# Minibinder variants against a ketosteroid isomerase-like protein

The target is a ketosteroid isomerase-like protein from Alphaproteobacteria.

Target sequence: MSEESTVLAVAERFFAAVEAGDAATVRDSYAPDVVIWHGHTRQQQDRETNVDTLTQFIALTGDRRYTDRKLRFFPGGFVQQHLLIATSNGGAVLELPAALVCEVADGRITRLEEYFDNAAVIEWSQAPNFA

Starting binder: MTEPQREYKIVKREVIEILRILSVLIKANPDEAKELRKIKQRLKNLLRVLMMMYGDKSKDYDFKNDDD

Here is the predicted structure of the unmutated complex.
Amino acid sequence: MSEESTVLAVAERFFAAVEAGDAATVRDSYAPDVVIWHGHTRQQQDRETNVDTLTQFIALTGDRRYTDRKLRFFPGGFVQQHLLIATSNGGAVLELPAALVCEVADGRITRLEEYFDNAAVIEWSQAPNFA
Amino acid sequence: MTEPQREYKIVKREVIEILRILSVLIKANPDEAKELRKIKQRLKNLLRVLMMMYGDKSKDYDFKNDDD
């Protein structure tokens, strides 16, 4: 398989796992020493911390979909832009534009940088039907 | 510690304090308890989302045992 085919397959598996709420597959998509970084905190997370964060998000949502996906390969990784649509357990809808820049080696994500507007997530938590 | 992380810790502390005050007010004010519980729930939702956004796994607030 080409590097491009391998890298894009990693991306597809990763995002499908998040949509499915499959935290174990998300964890396995990461290298053990992966660095995850978020623009809103300017803070790094290790694999276990990020999987815990994702598990919390999955627990708060009944449904997650990546829409308007634009996935682009570059040597050593990929960029994905998307609109994340998620529904809280009480039915409140989150619409979150986001961009990710990821590095991939040996079939696993070694670095993930994510950018989104955290104000949208805060506003979502304040919807009357959030819980 | 990053500046957003420092700001988060301050905000978290204040939200938890307000939640504690609301619990006291609910018990002391039966006639207003229904509306006070709505306010408390909004703050609990905020705290849950903030903790998730900052990767905070602490037990500084007990969501399960705060039903009154």

Every structure and outcome here is computed, and none is measured.

## The second helix

The first variant changes binder methionine 52 to phenylalanine, and predicted binding is weaker than for the starting design. Met52 lies against target Gln56, Phe57 and Leu60. The ring keeps only Phe57 of these and adds Thr53, while binder Leu50 loses target Ile122. A rigid ring may fit less easily here than a flexible chain. The starting design remains the current lead.

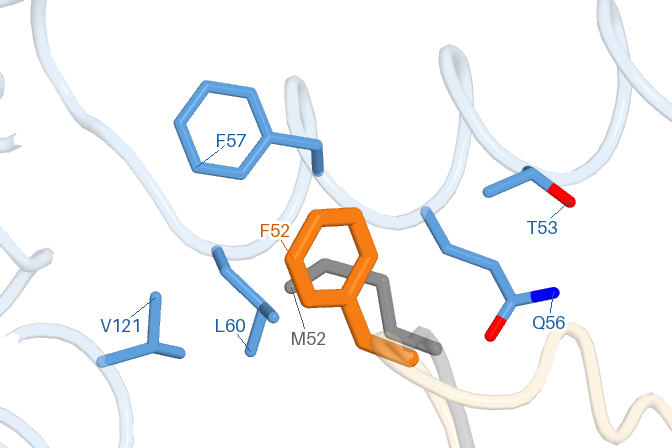
Methionine 52 to phenylalanine, with the old side chain gray, the new one orange, and target Thr53, Gln56, Phe57 and Leu60 blue. These views use one predicted model apiece and draw its polar contacts as dashes; the description keeps to bonds found in a majority of the models.

Changing methionine 52 to tyrosine together with methionine 53 to valine is predicted to be very harmful. In the current lead, Met53 nestles among target His40, Asn118, Val121 and Ile122, but the variant cannot be placed reliably on the target. A bulky ring and a short, branched side chain could each disturb the fit, and their effects cannot be separated.

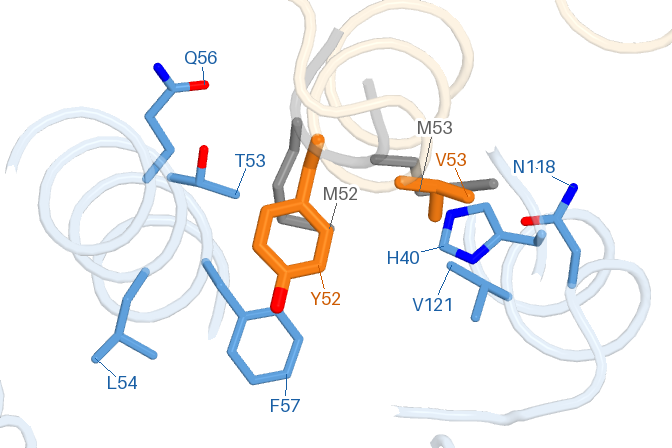
Methionine 52 to tyrosine and methionine 53 to valine, with target His40, Gln56, Phe57 and Val121.

Leucine 50 to phenylalanine, paired with tyrosine 54 to proline, comes out far behind in the prediction. Binder Leu50 ordinarily meets target Ile122 and Tyr54 meets target Thr41, whereas this variant has no dependable binding position. Proline may distort the helix, though crowding by the phenylalanine is also possible.

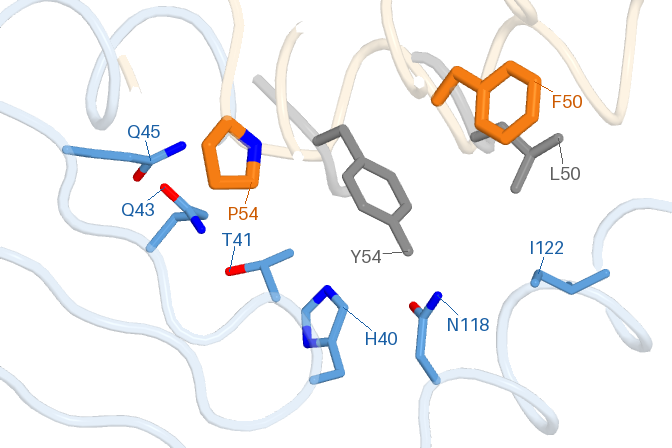
Leucine 50 to phenylalanine and tyrosine 54 to proline, with target His40, Thr41 and Ile122.

## The start of the first helix

Replacing glutamate 3 with histidine leaves predicted binding about the same. Neither side chain holds a steady contact with the target, which probably explains the tolerance. Glu3 stays.

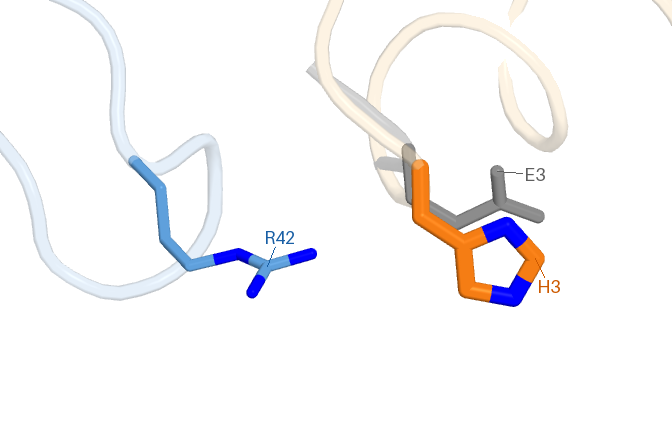
Glutamate 3 to histidine, with target Arg42.

## The patch around target Val121

For valine 49 to serine, the predicted effect is strongly negative. Val49 sits against target Val121, Ser125 and Phe130, and with serine the binder's placement becomes uncertain. A small hydroxyl-bearing side chain likely offers too little nonpolar surface for this mostly hydrophobic patch.

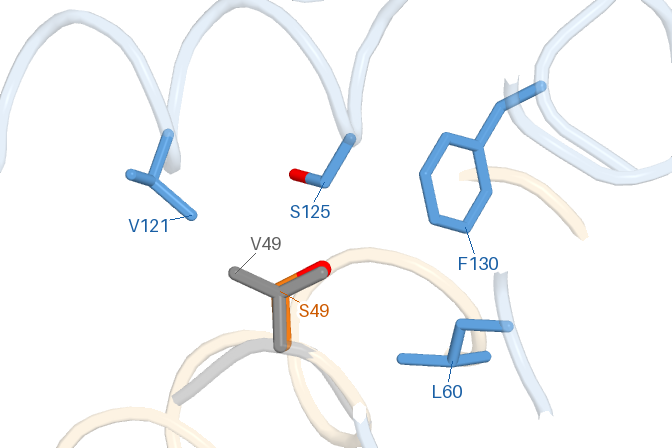
Valine 49 to serine, overlaid on the earlier design's pose, with target Val121, Ser125 and Phe130.

Methionine 53 to lysine is computed to be highly unfavorable. Methionine's contacts with target His40, Asn118, Val121 and Ile122 give way to a complex with no reliable arrangement. Lysine is also long and flexible, so the likely cost is burying its charge with no acidic partner among those residues.

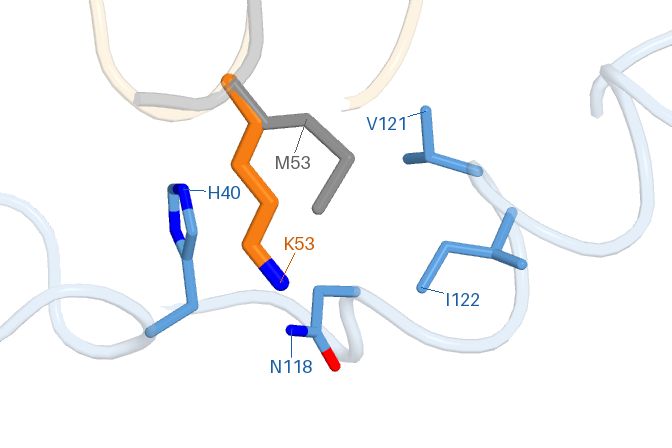
Methionine 53 to lysine, overlaid on the earlier design's pose, with target His40, Asn118, Val121 and Ile122.

With methionine 53 to leucine, predicted binding is stronger. Leucine retains all four target neighbors and the backbone hydrogen bond to His40, and also reaches target Phe116. Its branched, nonpolar tip seems to fill the site more fully. This variant becomes the current lead.

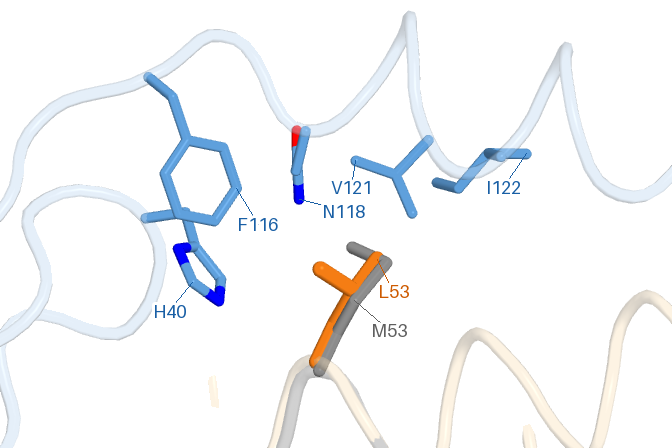
Methionine 53 to leucine, with target His40, Phe116, Asn118, Val121 and Ile122.

Taking leucine 53 to asparagine has a large negative predicted effect. Asparagine forms a hydrogen bond to target Asn118, and binder Leu46 picks up target Ile122, but Leu53's packing and its backbone bond to target His40 are gone. Since the two side chains are similar in size, hydrophobic character appears to matter more than the new polar contact. Leu53 is kept.

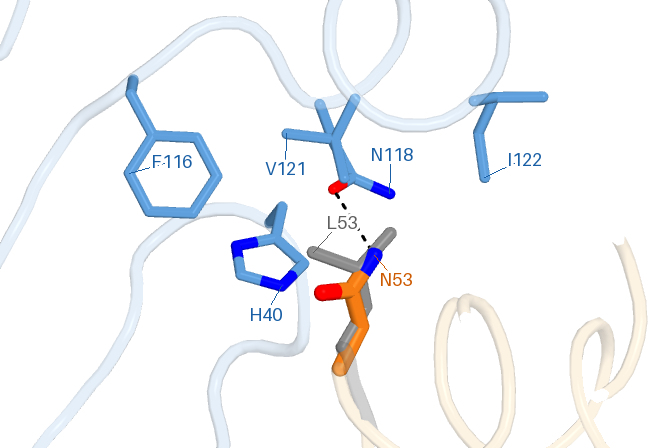
Leucine 53 to asparagine, with target His40, Phe116, Asn118, Val121 and Ile122.

## The amino terminus and outlying positions

A variant combining glutamate 3 to glutamine with proline 4 to tyrosine comes out behind in the prediction. Position 3 gives up a faint contact with target Arg42. Tyr4 keeps proline's contacts with target Thr41 and Arg42 and adds His40, yet binder Thr2 loses both its hydrogen bond to the Thr41 backbone and its contact with Arg42. Proline may help position Thr2, although the paired change cannot establish that.

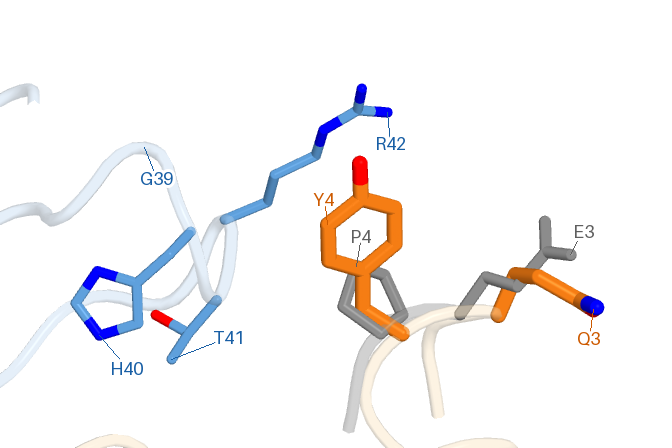
Glutamate 3 to glutamine and proline 4 to tyrosine, with target His40, Thr41 and Arg42.

Proline 30 to aspartate, in the binder's second helix, is predicted to be harmless but brings no gain. Neither residue steadily engages the target, and the current lead is unchanged.

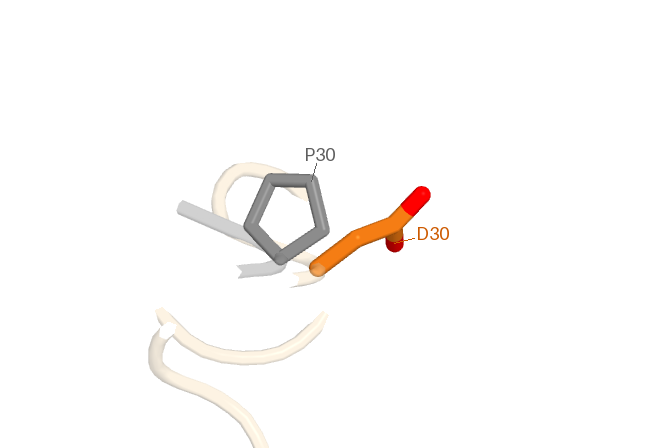
Proline 30 to aspartate, with no target residue near enough to draw.

Glutamine 5 to methionine is predicted to be helpful. In the current lead, Gln5 touches and hydrogen bonds to target Gln43. Methionine gives up that bond but spans both Gln43 and Thr41, while binder Tyr54 gains contact with target His40 and a hydrogen bond to target Asn118. The nonpolar chain may help seat both helices against this target loop. Met5 joins Leu53 in the current lead.

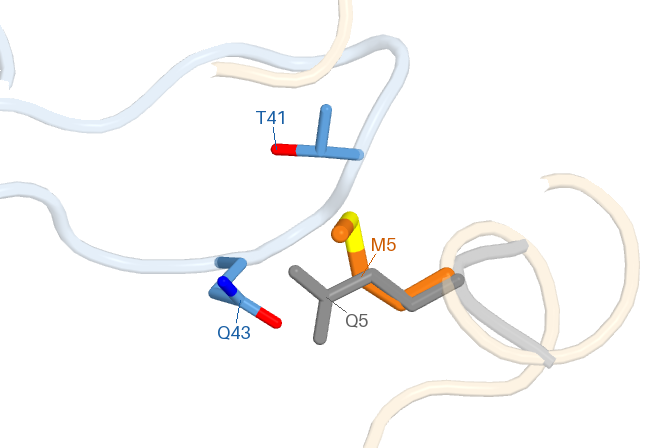
Glutamine 5 to methionine, with target Thr41 and Gln43.

Predicted binding is weaker when proline 4 to threonine accompanies aspartate 56 to glutamine. Where Pro4 rests on target Thr41 and Arg42, threonine only grazes His40. Binder position 56 trades a marginal contact with target Gln56 for equally light ones with Gln45, Thr49 and Asp52. Binder Thr2 again loses its hold, and Lys57 stops packing against target Asp52, so either replacement could be responsible.

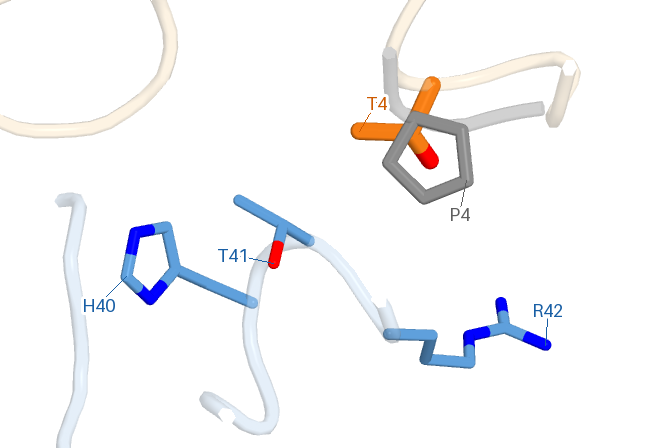
Proline 4 to threonine, with target His40, Thr41 and Arg42.

Proline 4 to glutamine plus methionine 5 to glutamine is computed to be unfavorable. Gln4 merely brushes target His40, Thr41 and Arg42, and Gln5 keeps target Gln43 but loses Thr41. Binder Tyr54 parts from target His40, and Thr2 detaches. Undoing Met5 probably contributes, while the loss of Thr2's contacts in all three variants lacking Pro4 suggests that proline's rigid ring organizes the terminus.

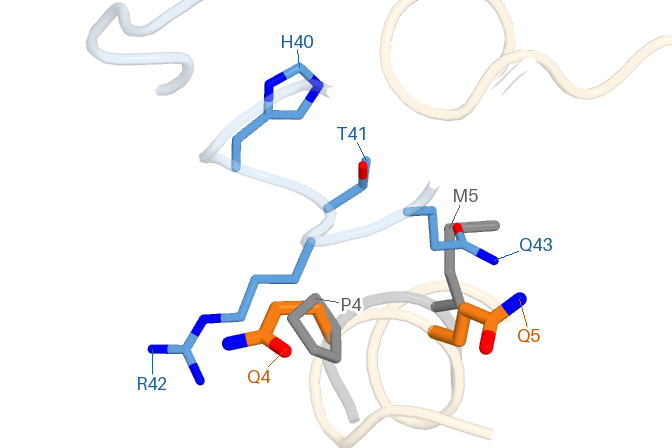
Proline 4 to glutamine and methionine 5 to glutamine, with target His40, Thr41, Arg42 and Gln43.

## The target helix from Asp52 to Leu60

Changing aspartate 56 to glutamate and lysine 57 to threonine, both in a binder loop, is roughly neutral in the prediction. Position 56 goes from skimming target Gln56 to making a backbone hydrogen bond with it. Thr57 still touches target Asp52 but lacks lysine's salt bridge. The changes may offset each other, or both may matter little. Neither is carried forward.

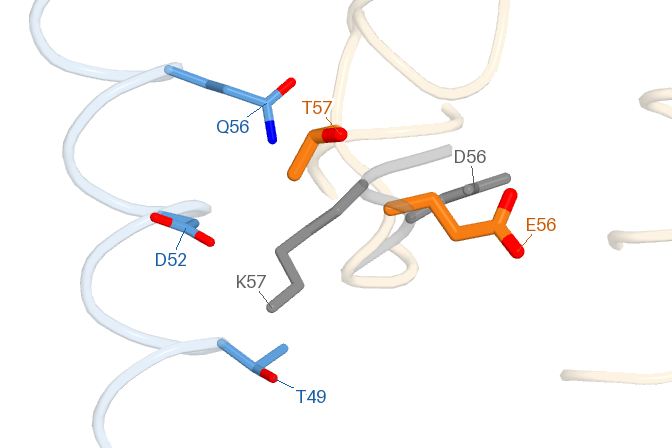
Aspartate 56 to glutamate and lysine 57 to threonine, with target Thr49, Asp52 and Gln56.

The predicted effect of methionine 52 to glutamine is negative. Met52 in the current lead contacts target Gln56 and Phe57. Glutamine keeps both and adds target Leu60 and a hydrogen bond to the Thr53 backbone, so the contacts alone do not explain the result. Stripping water from the amide may cost more than the bond returns. Met52 stays.

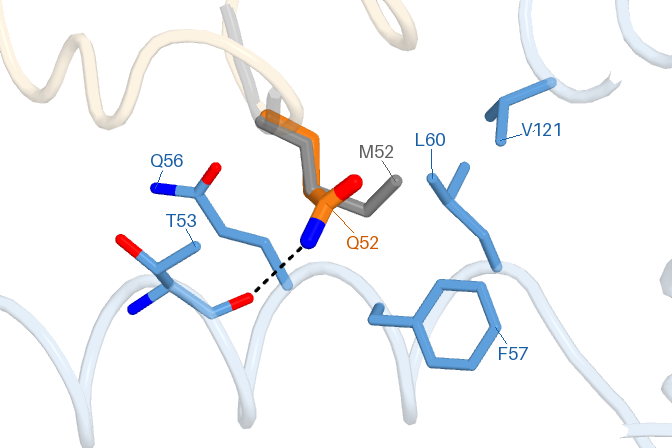
Methionine 52 to glutamine, with target Thr53, Gln56, Phe57 and Leu60.

## The first helix beyond the contact surface

Lysine 9 to leucine, combined with isoleucine 18 to glutamate, comes out ahead in the prediction. Neither binder position has a steady target contact before or after, so contacts offer no explanation. An effect on the binder's own fold is possible, and neither replacement can be credited alone. Both enter the current lead.

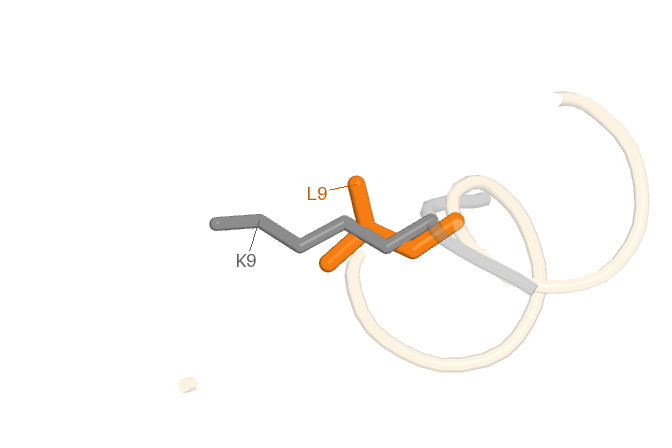
Lysine 9 to leucine, with no target residue near enough to draw.

## The whole interface

The best design overall carries Met5, Leu9, Glu18 and Leu53. Its predicted binding is much stronger than that of the starting design, and its interface is modelled with confidence.

Final binder: MTEPMREYLIVKREVIEELRILSVLIKANPDEAKELRKIKQRLKNLLRVLMMLYGDKSKDYDFKNDDD

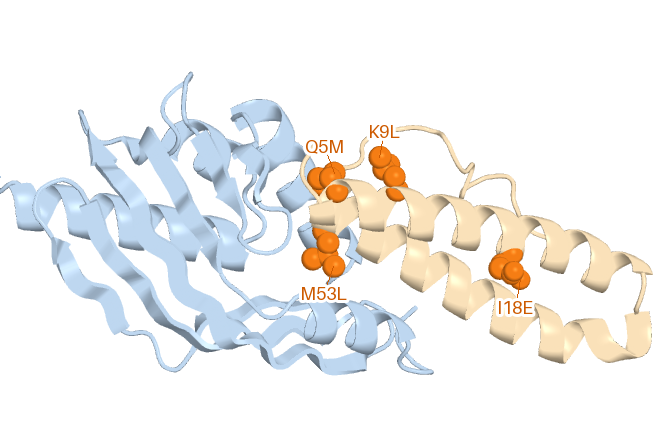
The final complex, with the target pale blue, the binder pale orange, and side chains that differ from the start as orange spheres.

The predictions favor a hydrophobic face on the binder's second helix. Leucine is the best residue tried at position 53, where it meets target His40, Phe116, Val121 and Ile122. Position 49 suits a compact nonpolar side chain such as valine, facing target Val121 and Phe130. Position 52 prefers flexible, nonpolar methionine beside target Phe57. Binder Leu50 and Tyr54 flank these contacts and appear worth keeping, though they are only tested together.

Along the target loop at Thr41, the predictions favor binder Met5 and the retention of Pro4, which seems to keep Thr2 in place. Binder positions 3, 30, 56 and 57 tolerate some change, and Leu9 and Glu18 are favored as a pair. The predictions argue against serine at 49, lysine or asparagine at 53, and aromatic rings or glutamine at 52. At 52 and 53, a new hydrogen bond does not make up in predicted binding for the loss of a well-fitting nonpolar side chain.